# Binding an SsgA family regulator

The binder covers a surface where an exposed strand and a greasy helical patch lie among acidic loops. This surface belongs to the target, an SsgA family sporulation and cell division regulator from Streptomyces. Every structure and binding verdict here comes from computation, not experiment.

Target sequence: MPQSHLSLQVTQWVTDELALALDCDFGYDSDDPLAVSLDFATDGTRSVRWVFARSLLAEGMTARTGEGDVALWPVHGEGGDPDAFQVLLGGARRALVEIDAGPVAEWLADTCALVPPGTELDGVDWDALVAELTE

Starting minibinder, 85 residues: MREKIFRVVPPERLQVIMSVFRRFLAKRGAERDARVEVEGFVEERDGREEAYIRIRYPSPMNAYYPFLLAVIARPLGISLEEVPQ

Each variant carries one or more substitutions in the binder and is compared with the template, the best design so far.

## The helices and first strand

Could Leu68Ala weaken the interaction with the target? Yes, it is predicted to weaken it greatly. Leu68, in binder helix 2, only grazes target Leu34, and alanine makes no steady contact. Binder Pro60 and Tyr64 gain hydrogen bonds, but binder Phe24 loses its packing on target Leu121 and Trp126. The leucine may therefore matter by supporting neighboring side chains.

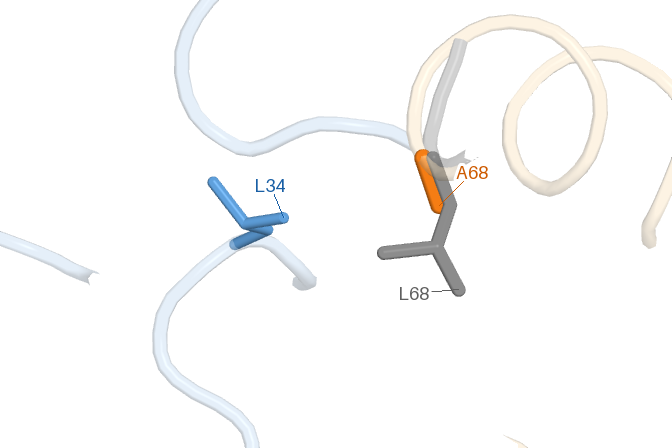
Leu68Ala beside target Leu34, with the old side chain gray, the new one orange and target residues blue. Only one of the repeated predictions is pictured each time, with dashes for its possible hydrogen bonds; the text goes by what most predictions agree on, which may be fewer bonds.

Is the Phe24Trp variant worth pursuing? No, it is predicted to bind worse. Phe24, in binder helix 1, rests against target Leu121 and Trp126, whereas tryptophan keeps only Leu121. The larger ring probably fits this hydrophobic patch less well.

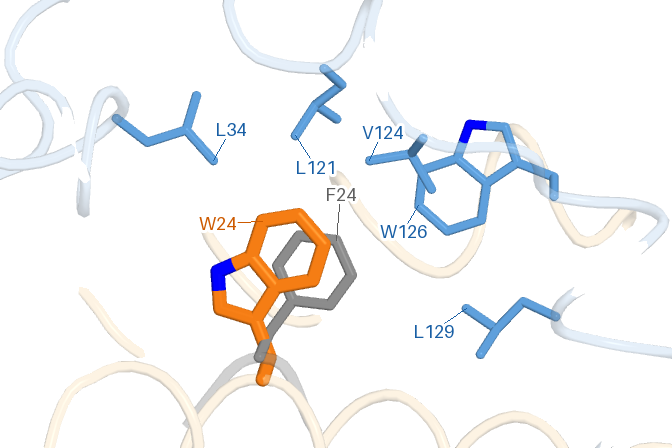
Phe24Trp among target Leu121, Val124, Trp126 and Leu129.

For binding, is Phe24Arg an upgrade or a downgrade? The prediction is a large downgrade. Arginine gives up both hydrophobic partners and merely brushes target Asp31. A flexible, charged side chain appears to be a poor replacement for a ring here, even with acidic residues nearby.

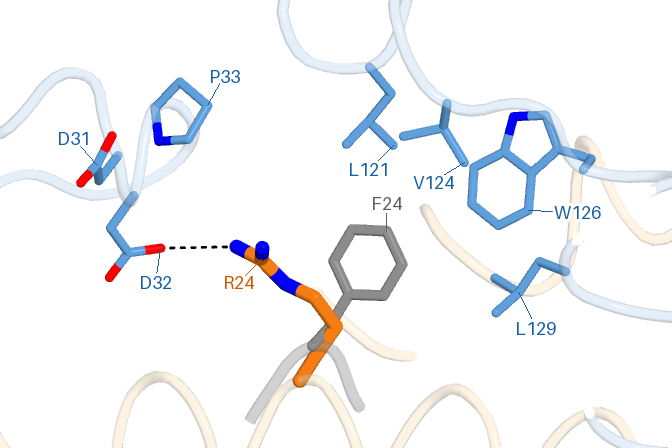
Phe24Arg with target Asp31, Leu121 and Trp126.

Would Arg2Leu be preferred over the template? No, the two are expected to bind about equally. Arg2, in the binder's first strand, forms a salt bridge with target Asp69, which leucine scarcely reaches. That charge pair seems to contribute little, and the starting design remains the template.

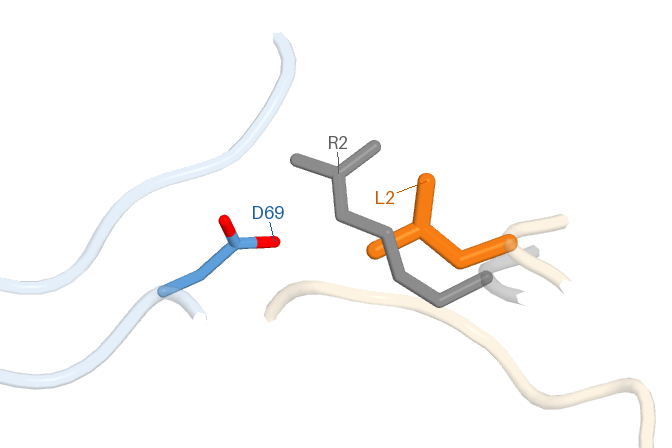
Arg2Leu next to target Asp69.

## The binder's loop and helix 2

Could Tyr64Trp + Leu68Ser + Ile72Met weaken the interaction? Yes, and the predicted loss is large. In the template, binder loop residue Tyr64 nestles against target Leu34, Ala35, Val51, Phe52 and Ala53, while in helix 2, Leu68 skims target Leu34 and Ile72 meets target Trp126. The variant cannot be placed reliably on the target, so its contacts are unknown. Shrinking Leu68 is a suspect, given the alanine result, but no single substitution can be blamed.

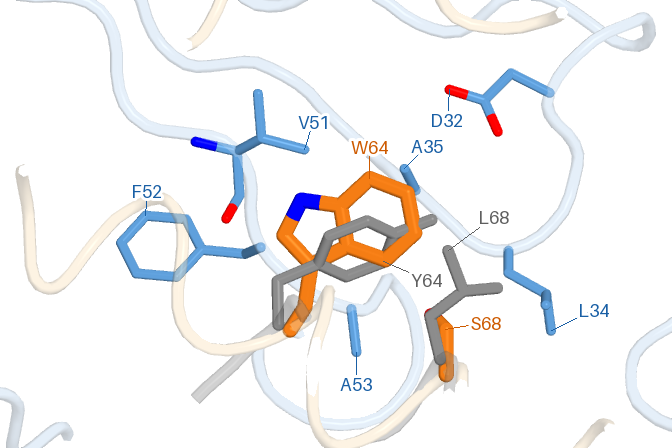
Tyr64Trp + Leu68Ser laid onto the template's pose, near target Leu34, Ala35, Val51, Phe52 and Ala53.

Does Arg2Ala + Val16Ile + Pro60Leu merit pursuing? No, modelled binding is weaker. Alanine drops the salt bridge to target Asp69, while Ile16 in binder helix 1 and Leu60 in the loop keep their predecessors' partners, target Val130 and Trp50. Since Arg2Leu loses the same bridge at no clear cost, these contacts leave the decline unexplained.

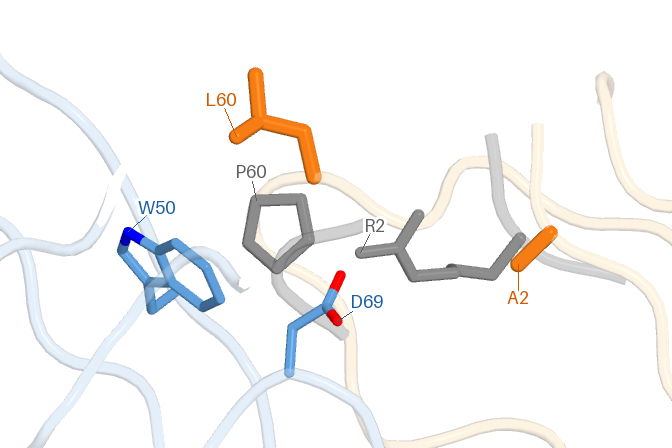
Pro60Leu and Arg2Ala with target Trp50 and Asp69.

Is Ser59Ile + Tyr64Phe + Pro75Gln a step up or down for binding? A predicted step up, and it becomes the template. In the binder's loop, Ser59 hardly meets target Asp69 and Gly91, whereas isoleucine packs against Asp69. Phe64 keeps the tyrosine's hydrophobic partners without needing a hydroxyl. In helix 2, Gln75 retains proline's contact with target Trp126 and adds a hydrogen bond to it.

Elsewhere, binder Val20 reaches target Leu133, and binder Arg32 forms a salt bridge with target Asp29. The substitutions arrive together, so the credit cannot be divided.

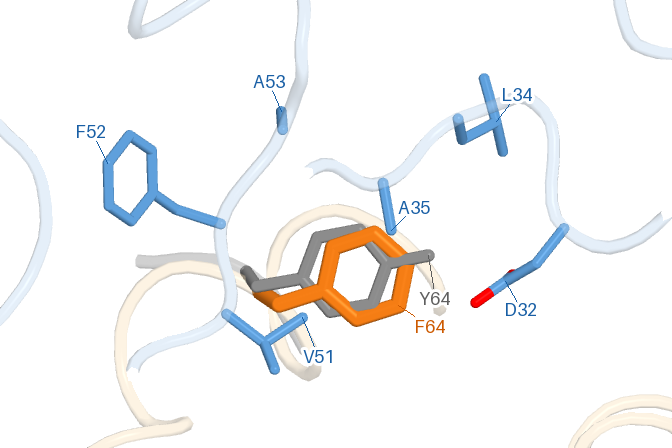
Tyr64Phe among target Leu34, Ala35, Val51, Phe52 and Ala53.

Would Arg2Ser + Ile59Met + Gln75Asp be favored over this template? No, the template is predicted to bind far better. Serine loses the salt bridge to target Asp69, while methionine keeps isoleucine's contact there and adds target Gly91. Asp75 still touches target Trp126, but without the hydrogen bond. Binder Val71 gains target Leu34, yet binder Arg32 loses its bridges to target Asp29 and Asp32. Removing a positive charge and adding a negative one may suit this acidic target poorly, though neither effect is isolated.

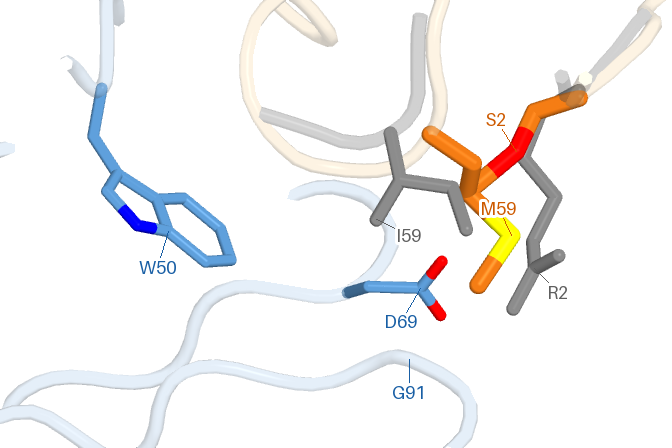
Ile59Met and Arg2Ser near target Trp50, Asp69 and Gly91.

Might Pro60Gln weaken the interaction? Unlikely; it is predicted to strengthen it, and it joins the template. Binder Pro60 lies on target Trp50 and makes a backbone hydrogen bond with target Val51. Glutamine keeps both and extends along the target's strand to Val48 and Arg49. This wider coverage plausibly outweighs the loss of binder Arg32's bridge to target Asp29 and of Asn62's contact with target Gly68.

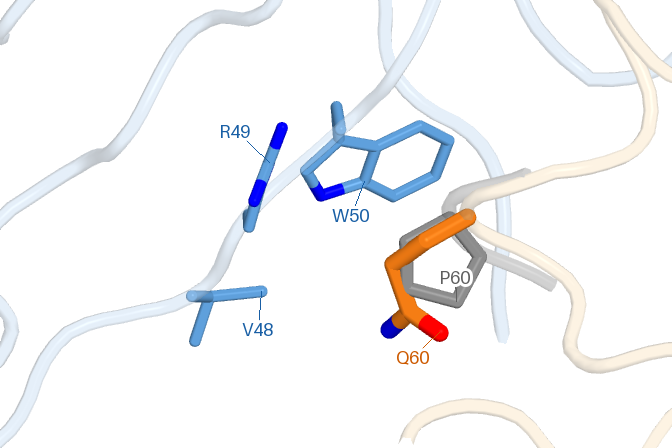
Pro60Gln alongside target Val48, Arg49 and Trp50.

## The patch around target Trp126

Is Phe24Arg worth pursuing in the current template? No, predicted binding again falls sharply. Arginine abandons target Leu121 and Trp126 for a glancing contact with Asp31. Binder Gln75 picks up Leu121 and binder Asn62 regains target Gly68, but these apparently cannot replace the ring.

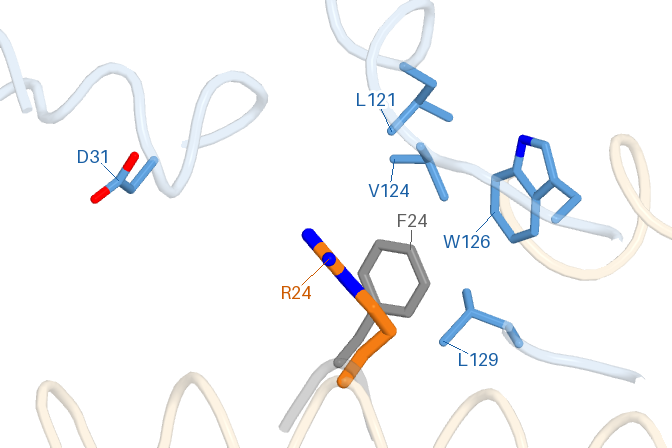
Phe24Arg near target Asp31, Leu121, Val124 and Trp126.

For binding, is Gln75Asn an upgrade or a downgrade? Neither; it is a sideways move in the prediction. The shorter amide preserves both the packing and the hydrogen bond with target Trp126, which may explain the tie, although binder Phe24 loses touch with target Leu121.

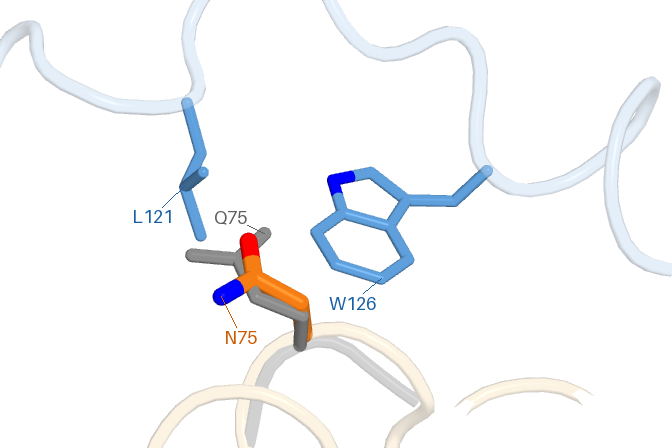
Gln75Asn with target Leu121 and Trp126.

Would Gln75Lys be preferred for engaging the target? No, neither has a computed advantage, so Gln75 stays. Lysine loses the hydrogen bond but lays its long side chain against both target Trp126 and Leu121. The bond thus seems dispensable, at least when extra packing takes its place.

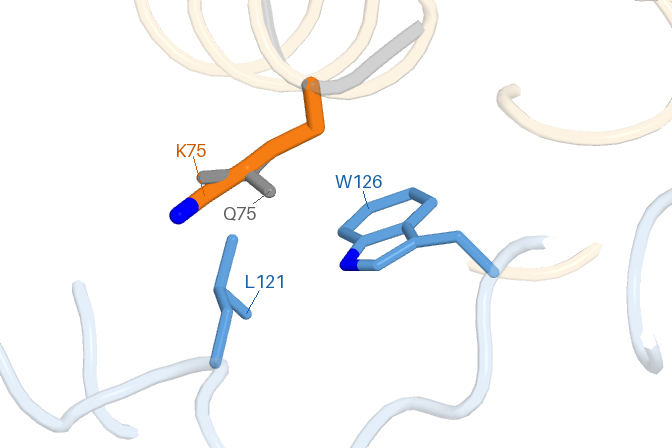
Gln75Lys beside target Leu121 and Trp126.

## The target's strand and Asp69 loop

Could Met61Asp weaken the interaction? Yes, the model suggests it does. Met61, in the binder's loop, now packs against target Val51, which aspartate only grazes. Binder Asn62 gains contacts with target Gly68 and the Asp69 backbone, while binder Arg23 loses target Leu133. A short, charged side chain is probably ill suited to covering a valine.

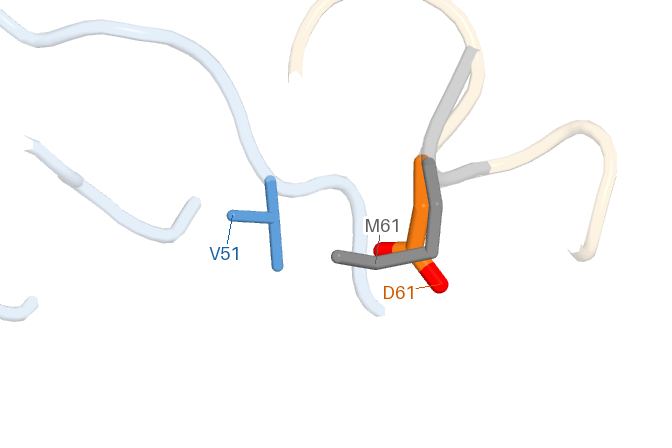
Met61Asp next to target Val51.

Is the Asn62Ser variant worth pursuing? Yes, it is predicted to bind better, and it becomes the template. At this binder loop position, both side chains touch and hydrogen-bond to target Asp69, so the difference seems to lie next door. Binder Ala63 trades contact with target Glu67 for packing on Phe52 and a backbone hydrogen bond with Ala53, and binder Arg2 settles against Asp69. Serine may let the loop seat more closely along the target's strand.

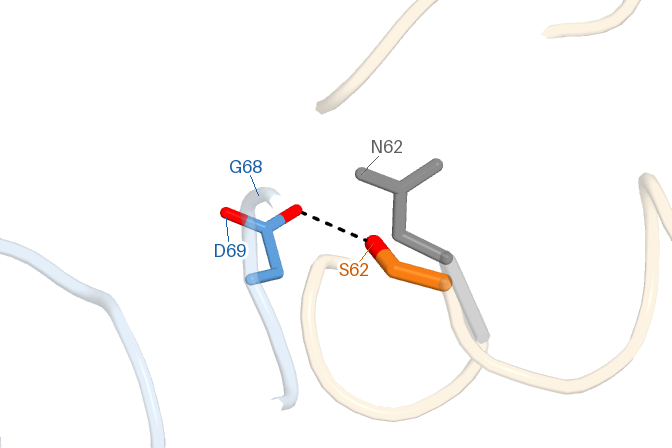
Asn62Ser with target Gly68 and Asp69.

Does Arg2Pro count as an upgrade or a downgrade? Neither, as expected binding stays about level. Proline gives up arginine's packing and salt bridge with target Asp69, leaving only a faint contact. As with leucine, this suggests the bridge is optional, perhaps because water competes for both charges.

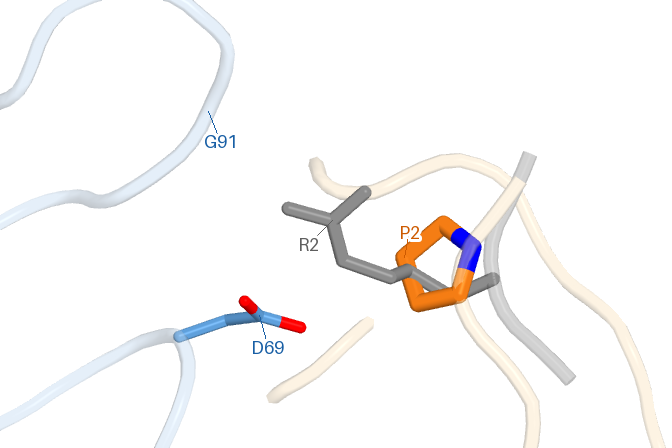
Arg2Pro near target Asp69 and Gly91.

Would Ser62Lys be chosen over the template? No, their predicted binding is similar, and serine stays. Lysine replaces serine's hydrogen bond to target Asp69 with a salt bridge, bonds to the target's Glu67 backbone and packs on Val70. Binder Lys4 pairs with Glu67 and Ile59 gains Val70, but binder Arg2 and Ile59 lose packing on Asp69, and Gln60 loses target Val48. The gains and losses appear to cancel, and small size is evidently not required here.

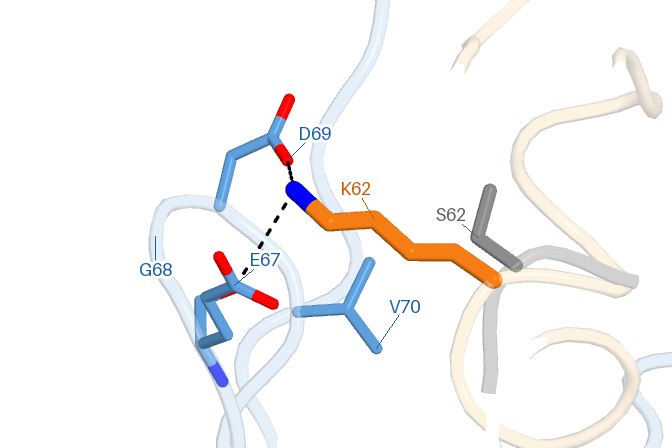
Ser62Lys among target Glu67, Gly68, Asp69 and Val70.

Could Lys27Arg + Ala63Ile + Ile72Arg weaken the interaction? Yes, severely, according to the prediction. In the template, Lys27 of binder helix 1 hydrogen-bonds to the target's Asp31 backbone, Ala63 fits against target Phe52 and Val70 while bonding to Ala53, and Ile72 lightly touches target Trp126. No dependable arrangement emerges for the variant. Isoleucine might crowd the strand, or Arg72 might disturb the hydrophobic patch, but these possibilities cannot be separated.

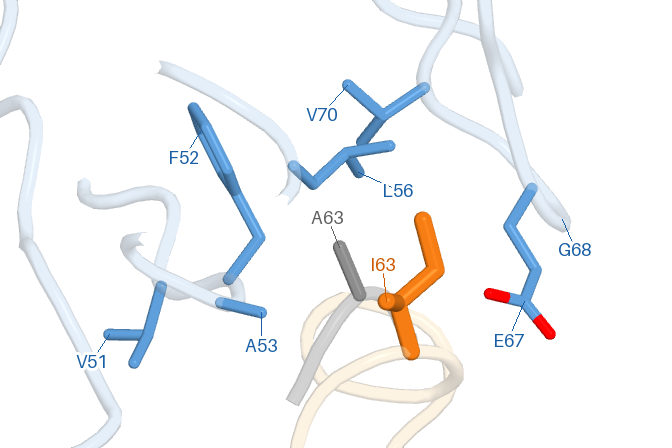
Ala63Ile with target Phe52, Ala53, Leu56 and Val70.

## What this target wants from a binder

The best design carries Ser59Ile + Pro60Gln + Asn62Ser + Tyr64Phe + Pro75Gln. Its interface is confidently modelled, and it is predicted to bind far better than the starting design.

Final sequence: MREKIFRVVPPERLQVIMSVFRRFLAKRGAERDARVEVEGFVEERDGREEAYIRIRYPIQMSAFYPFLLAVIARQLGISLEEVPQ

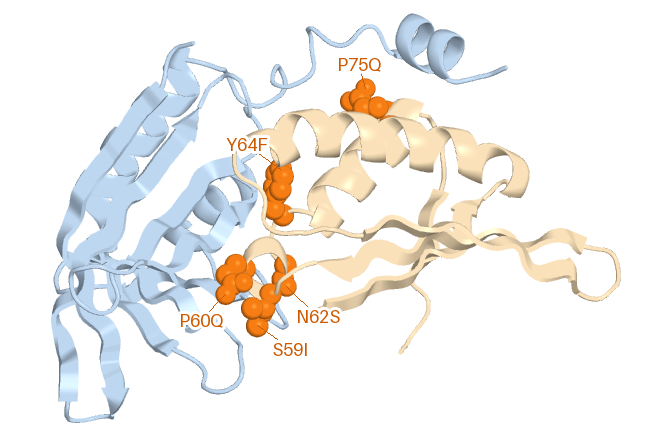
The final complex, with the target pale blue, the binder pale orange and side chains that differ from the start as orange spheres.

The predictions favor a binder loop that follows the target's strand, with backbone hydrogen bonds from Gln60 and Ala63 to target Val51 and Ala53. Glutamine suits binder position 60, methionine beats aspartate at 61, and serine or lysine serves at 62. Binder Ile59, Ala63 and Phe64 supply nonpolar packing, though none is tested alone, and Phe67 helps cover target Leu34 and Ala53.

On the helical patch, they favor phenylalanine at binder position 24, against target Leu121 and Trp126, and leucine over alanine at 68, probably as support. Binder Val16, Val20 and Leu76 add hydrophobic cover, while position 75 accepts glutamine, asparagine or lysine. Binder Arg23, Arg28 and Arg32 pair with the target's acidic rim, although their individual value is untested and the bridge from Arg2 appears expendable.

The predictions argue against tryptophan or arginine at binder position 24, alanine at 68 and aspartate at 61. Aspartate at 75, bulk at 63 or 64 and replacements for Ile72 also call for caution, though they fare badly only in combinations.